# A minibinder on the helical face of a stress-response barrel protein

The binder covers two helical stretches and an adjoining loop on a stress-response A/B barrel domain-containing protein from Ophiocordycipitaceae. This surface mixes small residues and aromatic rings with lysines and glutamates. All structures and binding outcomes here are computed, and none has been tested at the bench.

Target sequence: MAKMTIFHIVLFQFKEGLSKAEVKAASEGMVAIDTKCLHPKTKRPYVRNRMGGINNSPEGRARGMTHGYICEFDNEEDRIYYLEEDPAHKEWVQHVKPYLAGAQVVDFVPGVHV

Starting binder, 66 residues: MTKEEFKEKILELFDDALKEDNEKSFKAAFHFFSYMAKDYRSKGFSEEIDKLSEELIKKYKEEKNQ

Folding the sequences together gives this model.
């Protein structure tokens, strides 16, 4: 089967008025949850290459998004489990939500344009 | 992340919280520490986590006593 890696991009707008430590803790936590996300069958990490940080784009096209994060899933089943079932993901979403004014998500498979 | 990377990140977070010197900053730093420490304890690094916790508490108390 051809590899159908899914890239998962999340942009956060953190609320104004948060302290530097609050933003840093939340941002580090967003990157770090991959170590807590374990596949329901293999019991191994399945969220690949998670990384992210502050939006430092100079172009003026951020539309309020202050931070960006990316990871990969090996397949659609893993993405569905992450989004809908994974207890570490659910716990993190509840934890981070009060810090956010907004979020945007874009997913793609490399090379699939239509 | 490795336990070494975690230690570096949490010490940096505590330093930021000390500079900001407000309750919400320390609360966020302690929460992140507690959240990640559980994972490292389950991997057998409880002694290292205990030492790190003691270091963080000491840093906090020293700053509050100045």
């Amino acid at each position: 089967m051809a590899k159908m890696t899914i890239f998962h991009i999340v942009l956060f707008q953190f609320k104004e008025g948060l302290s530097k430590a609050e933003v840093k803790a939340a941002s580090e936590g967003m990157v770090a949850i991959d170590t807590k996300c374990l596949h329901p069958k293999t019991k191994r990490p399945y969220v690949r290459n998670r990384m992210g940080g502050i939006n430092n784009s100079p172009e003026g096209r951020a539309r309020g998004m202050t931070h960006g994060y990316i990871c990969e899933f090996d397949n659609e089943e893993d993405r569905i489990y992450y989004l809908e079932e994974d207890p570490a993901h659910k716990e993190w979403v509840q934890h981070v939500k009060p810090y956010l004014a907004g979020a945007q998500v874009v997913d793609f498979v490399p090379g699939v344009h239509v | 992340m490795t336990k070494e990377e975690f230690k570096e990140k949490i010490l940096e977070l505590f330093d930021d919280a000390l500079k900001e010197d407000n309750e919400k900053s320390f609360k966020a730093a302690f929460h992140f520490f507690s959240y990640m420490a559980k994972d490292y304890r389950s991997k057998g690094f409880s002694e290292e986590i205990d030492k790190l916790s003691e270091e963080l508490i000491k840093k906090y108390k020293e700053e509050k006593n100045q």

Each round makes swaps in the incumbent, the best binder so far, and is judged against it.

## The two contact helices

Round 1 combines E20D, Y35F and M36L. Binder Glu20 hydrogen-bonds to the backbone of target Lys20 and Ala21, Tyr35 lies against target Lys36, Glu91 and Trp92, and Met36 meets target Ala32. Computed binding goes down. No reliable bound arrangement emerges to explain why.

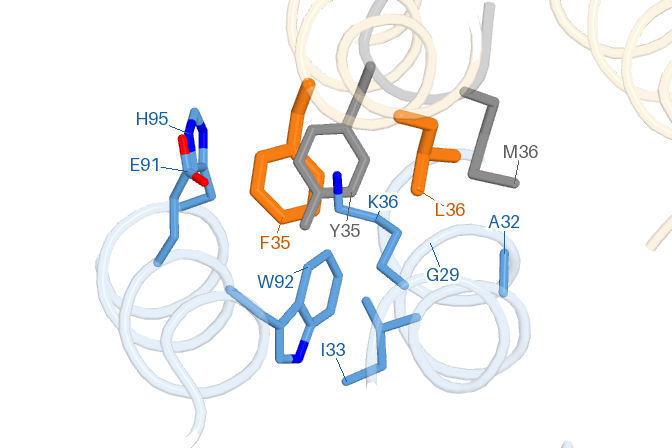
Y35F and M36L near target Ala32, Lys36 and Trp92, with old side chains gray, new ones orange and target residues blue. Each close-up shows one of several predicted models, with close polar atoms joined by dashes; the text follows the consensus of the predictions, so the two can differ.

Round 2 tries D16S and K24R. Binder Asp16 pairs with target Lys24, while binder Lys24 engages target Glu22 and the Gly17 backbone. The variant is a far poorer predicted binder. Its placement is uncertain, though losing the aspartate's salt bridge may contribute.

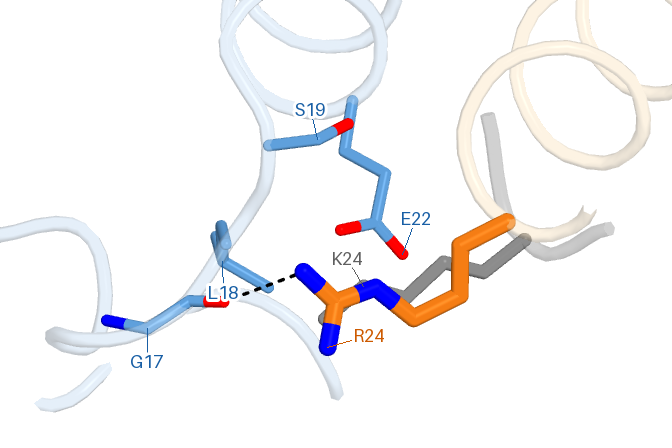
K24R beside target Gly17, Ser19 and Glu22.

In round 3, D16I replaces that same aspartate, while A17V and D39E alter residues that graze target Ala21 and target Thr35 and Lys36, respectively. Computed binding falls steeply. Without a dependable complex, the cause stays open.

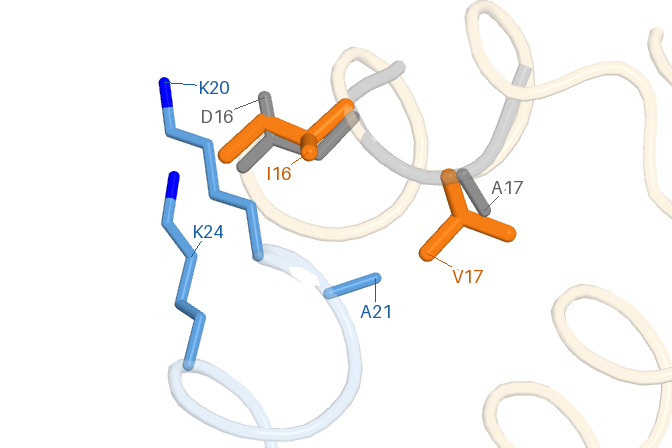
D16I and A17V, overlaid on the incumbent's pose, near target Lys20, Ala21 and Lys24.

Round 4 brings E20A, N22D and D39V. Binder Glu20 bonds to the target backbone, whereas Asn22 and Asp39 only skim the surface. Computed binding holds about level, and the starting design remains the incumbent. Binder Ala20 makes no lasting contact, but Val39 rests on target Lys36, perhaps compensating.

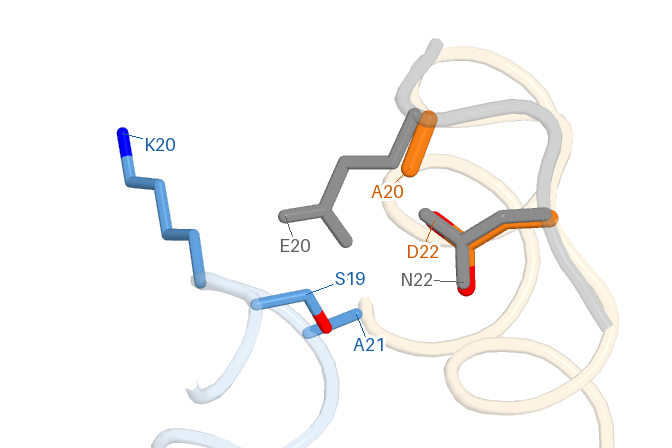
E20A and N22D near target Ser19, Lys20 and Ala21.

## The ends of the target's main helix

Round 5 joins D16L, E20D, N22E and Y35F. The first three old residues face the target from Ser19 to Lys24, and binder Tyr35 contacts target Lys36, Glu91 and Trp92. The modelled interface improves greatly, and all four swaps carry forward. Binder Leu16 covers target Lys20, Ala21 and Lys24, Asp20 adds a hydrogen bond to target Ser19, and Phe35 reaches target Ile33. Burying nonpolar surface, including the lysines' hydrocarbon stems, plausibly outweighs the salt bridges lost at target Lys24, though no swap is isolated.

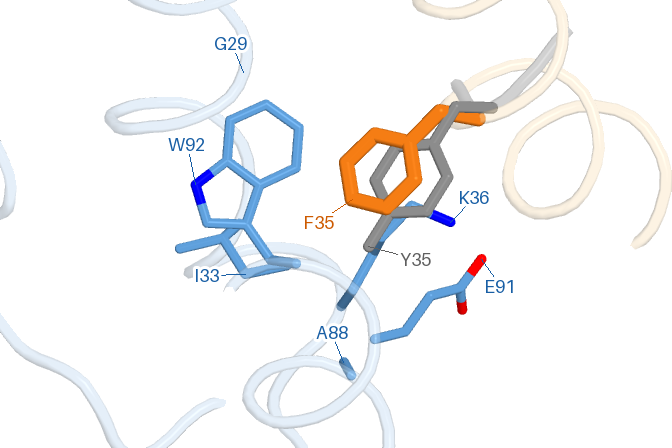
Y35F among target Ile33, Lys36 and Trp92.

Round 6 introduces K9Y, L16W and D39W. Binder Lys9 and Asp39 form salt bridges with target Glu28 and Lys36, and Leu16 lies over target Ala21. Computed binding drops sharply. No convincing pose remains, possibly because bulky rings replace two charged partners and a well-fitted leucine.

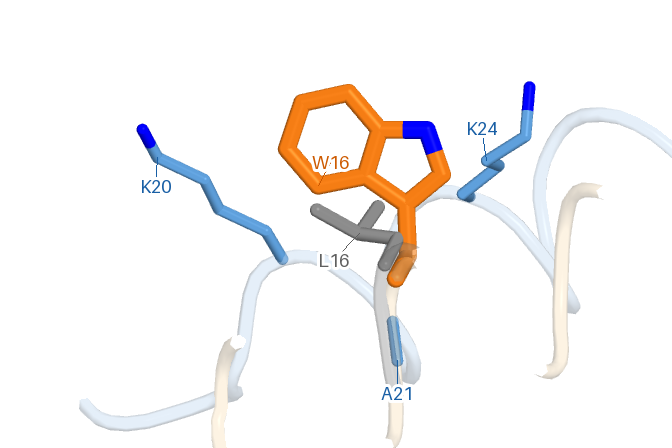
L16W against target Lys20, Ala21 and Lys24.

Round 7 tests K9R, K24R, F35R and D39Y. The old charged residues pair with target Glu28, Glu22 and Lys36, and binder Phe35 touches target Ile33, Lys36 and Trp92. The modelled interface deteriorates markedly. Both lysine replacements keep their salt bridges. Binder Arg35 pairs with target Glu91 but leaves Trp92 and sits near the positive Lys36, a likely penalty.

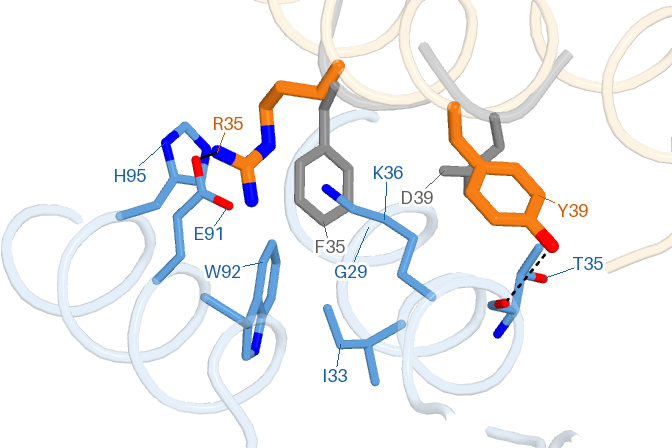
F35R and D39Y near target Lys36, Glu91 and Trp92.

Round 8 pairs E12L with D20G. Binder Glu12 brushes target Lys24, and Asp20 hydrogen-bonds to target Ser19 and the backbone beyond it. The result is a much poorer predicted binder, with no settled pose. Glycine cannot make those side-chain bonds and may also loosen the binder's helix.

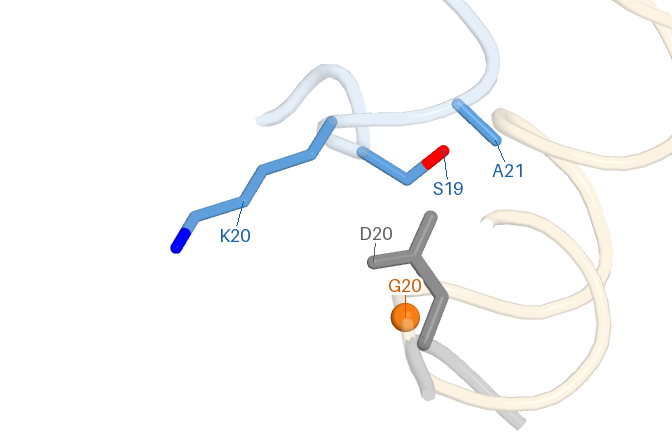
D20G, overlaid on the incumbent's pose, beside target Ser19, Lys20 and Ala21.

Round 9 makes D39T and S42A. Binder Asp39 pairs with target Lys36, while Ser42 has no regular partner. Computed binding goes up, and both swaps stay. Binder Thr39 hydrogen-bonds to target Lys36, and Phe32 and Phe35 gain contact with target Ala32 and Glu91, suggesting that the helix seats more closely.

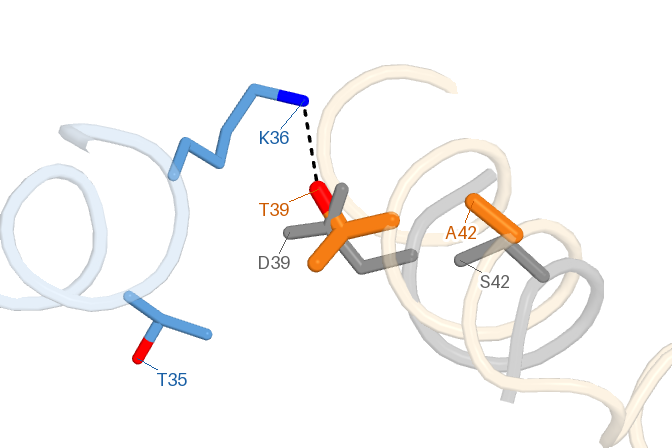
D39T and S42A with target Thr35 and Lys36.

## The central strip and the aromatic patch

Round 10 applies L13I, D21K and K43M. Binder Leu13 rests on target Ala21, Lys24 and Ala25; the other two make little or no contact. This is a better predicted binder and becomes the incumbent. Binder Ile13 trades target Ala21 for Glu28, and Glu12 regains its salt bridge to target Lys24, although binder Asp20 loses hydrogen bonds. The shifted packing may account for the gain.

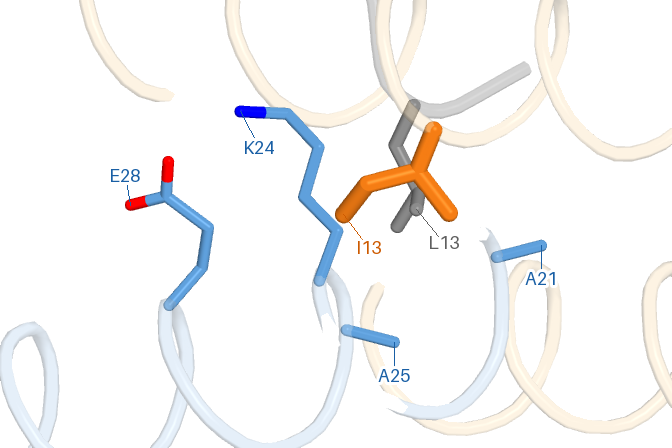
L13I over target Ala21, Lys24, Ala25 and Glu28.

Round 11 groups F35Y, M36Q and T39D, all at positions touching target Lys36. Computed binding goes far down. Binder Tyr35 stays packed and Asp39 forms a salt bridge, but Gln36 largely gives up methionine's contact with target Ala32, Thr35 and Lys36. That lost nonpolar cover is a plausible cost.

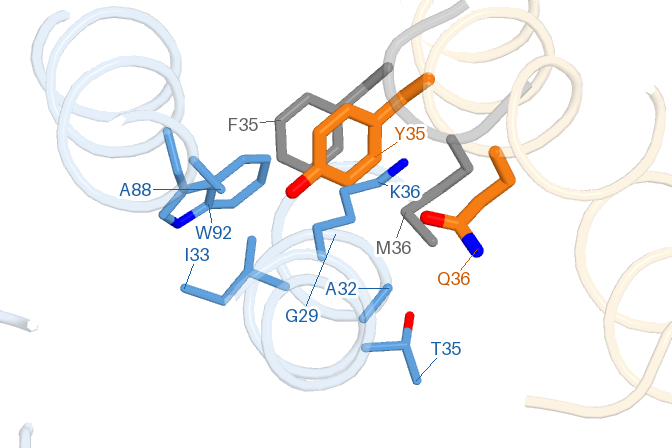
F35Y and M36Q near target Ala32, Lys36 and Trp92.

Round 12 uses K9E, S25A and F35Y. Binder Lys9 pairs with target Glu28, Ser25 hydrogen-bonds to target Ser19, and Phe35 meets target Lys36, Glu91 and Trp92. The modelled interface deteriorates severely. Binder Glu9 finds target Lys24 but faces the like charge of Glu28, while binder Ala25 loses the hydrogen bond and Tyr35 slips off target Glu91. Each could contribute.

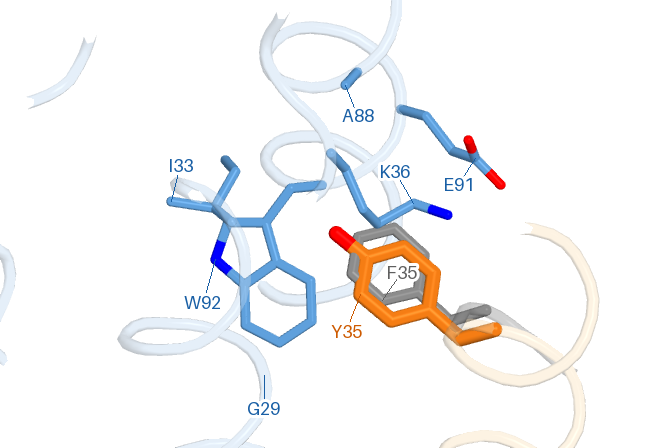
F35Y beside target Lys36, Glu91 and Trp92.

Round 13 combines K9E, K24F and A28F. Binder Lys9 engages target Glu28, and binder Lys24 and Ala28 both contact target Glu22. Computed binding plunges. No trustworthy complex results; lost charge pairs and crowding by two rings are reasonable suspects.

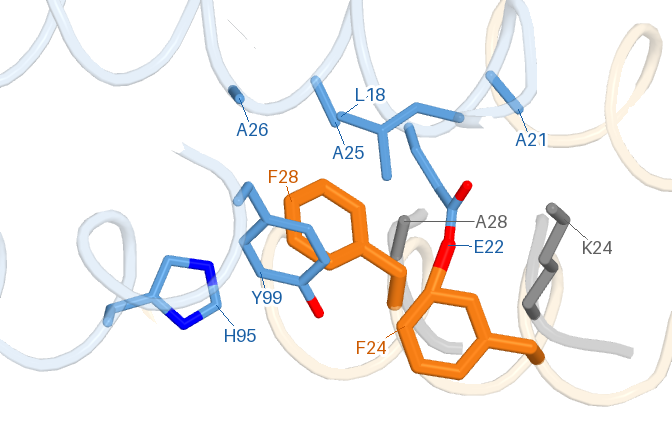
A28F and K24F near target Glu22, Ala25 and Tyr99.

Round 14 tries H31G and S53K. Binder His31 touches and hydrogen-bonds to target His95, while binder Ser53 makes no consistent contact. Computed binding is essentially unchanged, so the incumbent stays. Binder Gly31 scarcely reaches target His95, implying that the histidine pairing adds little.

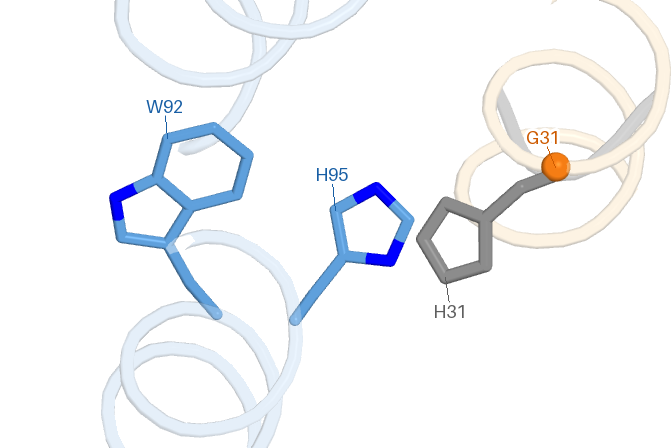
H31G beside target Trp92 and His95.

Round 15 brings I13L, H31R and M43K. Binder Ile13 covers target Lys24, Ala25 and Glu28, His31 meets target His95, and Met43 grazes target Thr35. A poorer predicted binder results. Binder Arg31 still engages target His95, while Leu13 moves from target Glu28 back to Ala21, perhaps a less favorable fit.

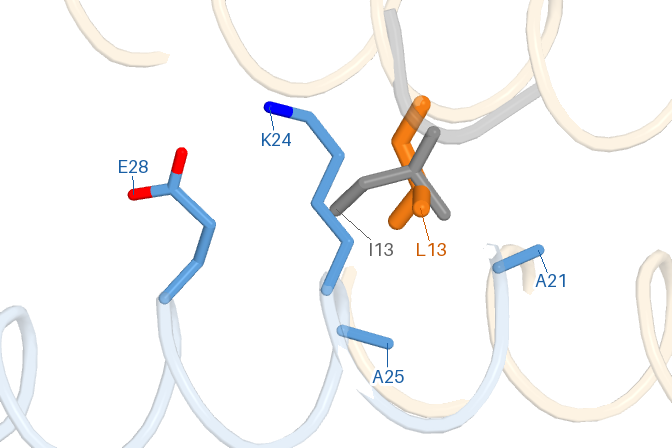
I13L against target Ala21, Ala25 and Glu28.

## The packed positions and their polar rim

Round 16 makes I13V, A17K, F32L and T39I. Binder Ile13 and Phe32 both touch target Glu28, Ala17 skims target Ala21, and Thr39 hydrogen-bonds to target Lys36. Computed binding falls heavily. The pose is unresolved, but smaller central side chains and the missing hydroxyl could both matter.

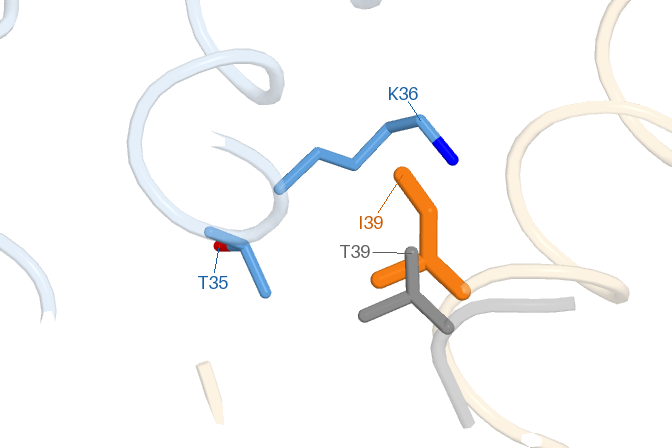
T39I, overlaid on the incumbent's pose, near target Thr35 and Lys36.

Round 17 introduces M1I, L16M, A28N and F35W, at positions whose partners include target Ala32, Ala21, Glu22 and Trp92, respectively. The modelled interface deteriorates greatly. Binder Asn28 and Trp35 add hydrogen bonds to target Tyr99 and Glu91, while binder Thr39 loses its packing. Larger side chains may displace the helix, but the contacts offer no firm explanation.

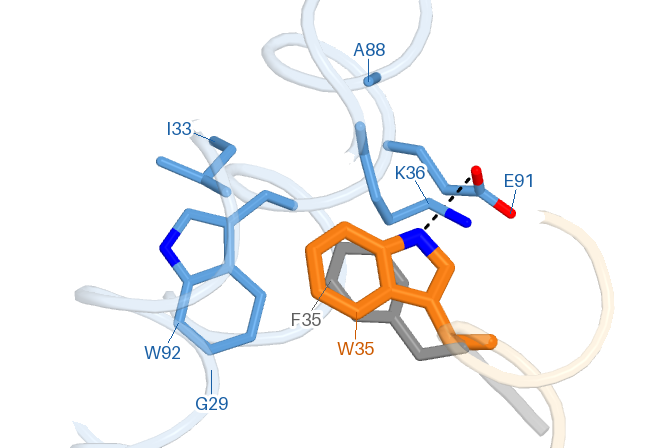
F35W among target Ile33, Lys36, Glu91 and Trp92.

Round 18 pairs K24H with F35Y. Binder Lys24 holds target Gly17 and Glu22, and Phe35 leans on target Trp92. The variant is a far poorer predicted binder and cannot be placed reliably. Histidine, shorter and mostly neutral, probably cannot sustain the salt bridge, though tyrosine may share the blame.

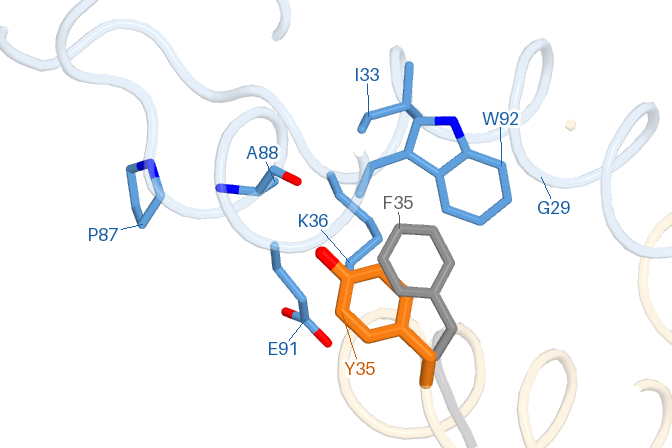
F35Y, overlaid on the incumbent's pose, near target Lys36, Glu91 and Trp92.

Round 19 tests I13L and T39D. Binder Ile13 reaches target Glu28, and Thr39 sits against target Thr35 and Lys36. Computed binding goes down sharply. Binder Leu13 again leaves target Glu28, Asp39 pairs with target Lys36, and Met1 releases target Ala32 and Thr35. The restored salt bridge apparently cannot repay the lost contacts.

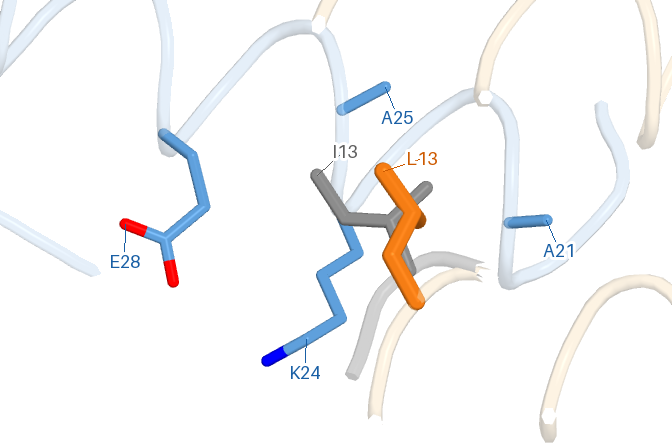
I13L near target Ala21, Lys24, Ala25 and Glu28.

## The interface as a whole

The best design is that of round 10, a far better predicted binder than the start. It carries L13I, D16L, E20D, D21K, N22E, Y35F, D39T, S42A and K43M.

Its sequence: MTKEEFKEKILEIFDLALKDKEEKSFKAAFHFFSFMAKTYRAMGFSEEIDKLSEELIKKYKEEKNQ

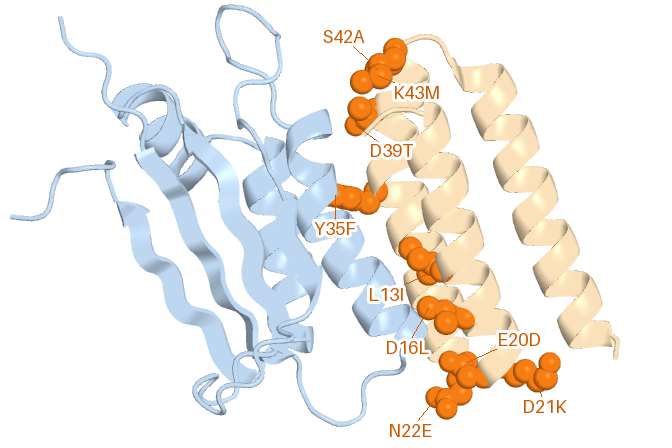
The final complex, with the target pale blue, the binder pale orange and side chains that differ from the start as orange spheres.

The predictions favor a nonpolar strip of binder Ile13, Leu16, Phe32, Phe35 and Met36 along the target helix from Lys20 to Lys36, with Phe35 also meeting target Trp92. Around it, they favor positive side chains at binder positions 9 and 24 facing target Glu28 and Glu22, a small residue at 28, and hydroxyl groups at 25 and 39 for target Ser19 and Lys36. Binder His31 appears dispensable.

Because the swaps come in groups, these preferences are inferences. The predictions argue against reversing the charge at binder position 9, removing it at 24, or returning to leucine at 13 and aspartate at 39. They also disfavor bulky rings at 16 or 28 and larger or more polar replacements for Phe35, even those that add a hydrogen bond or salt bridge.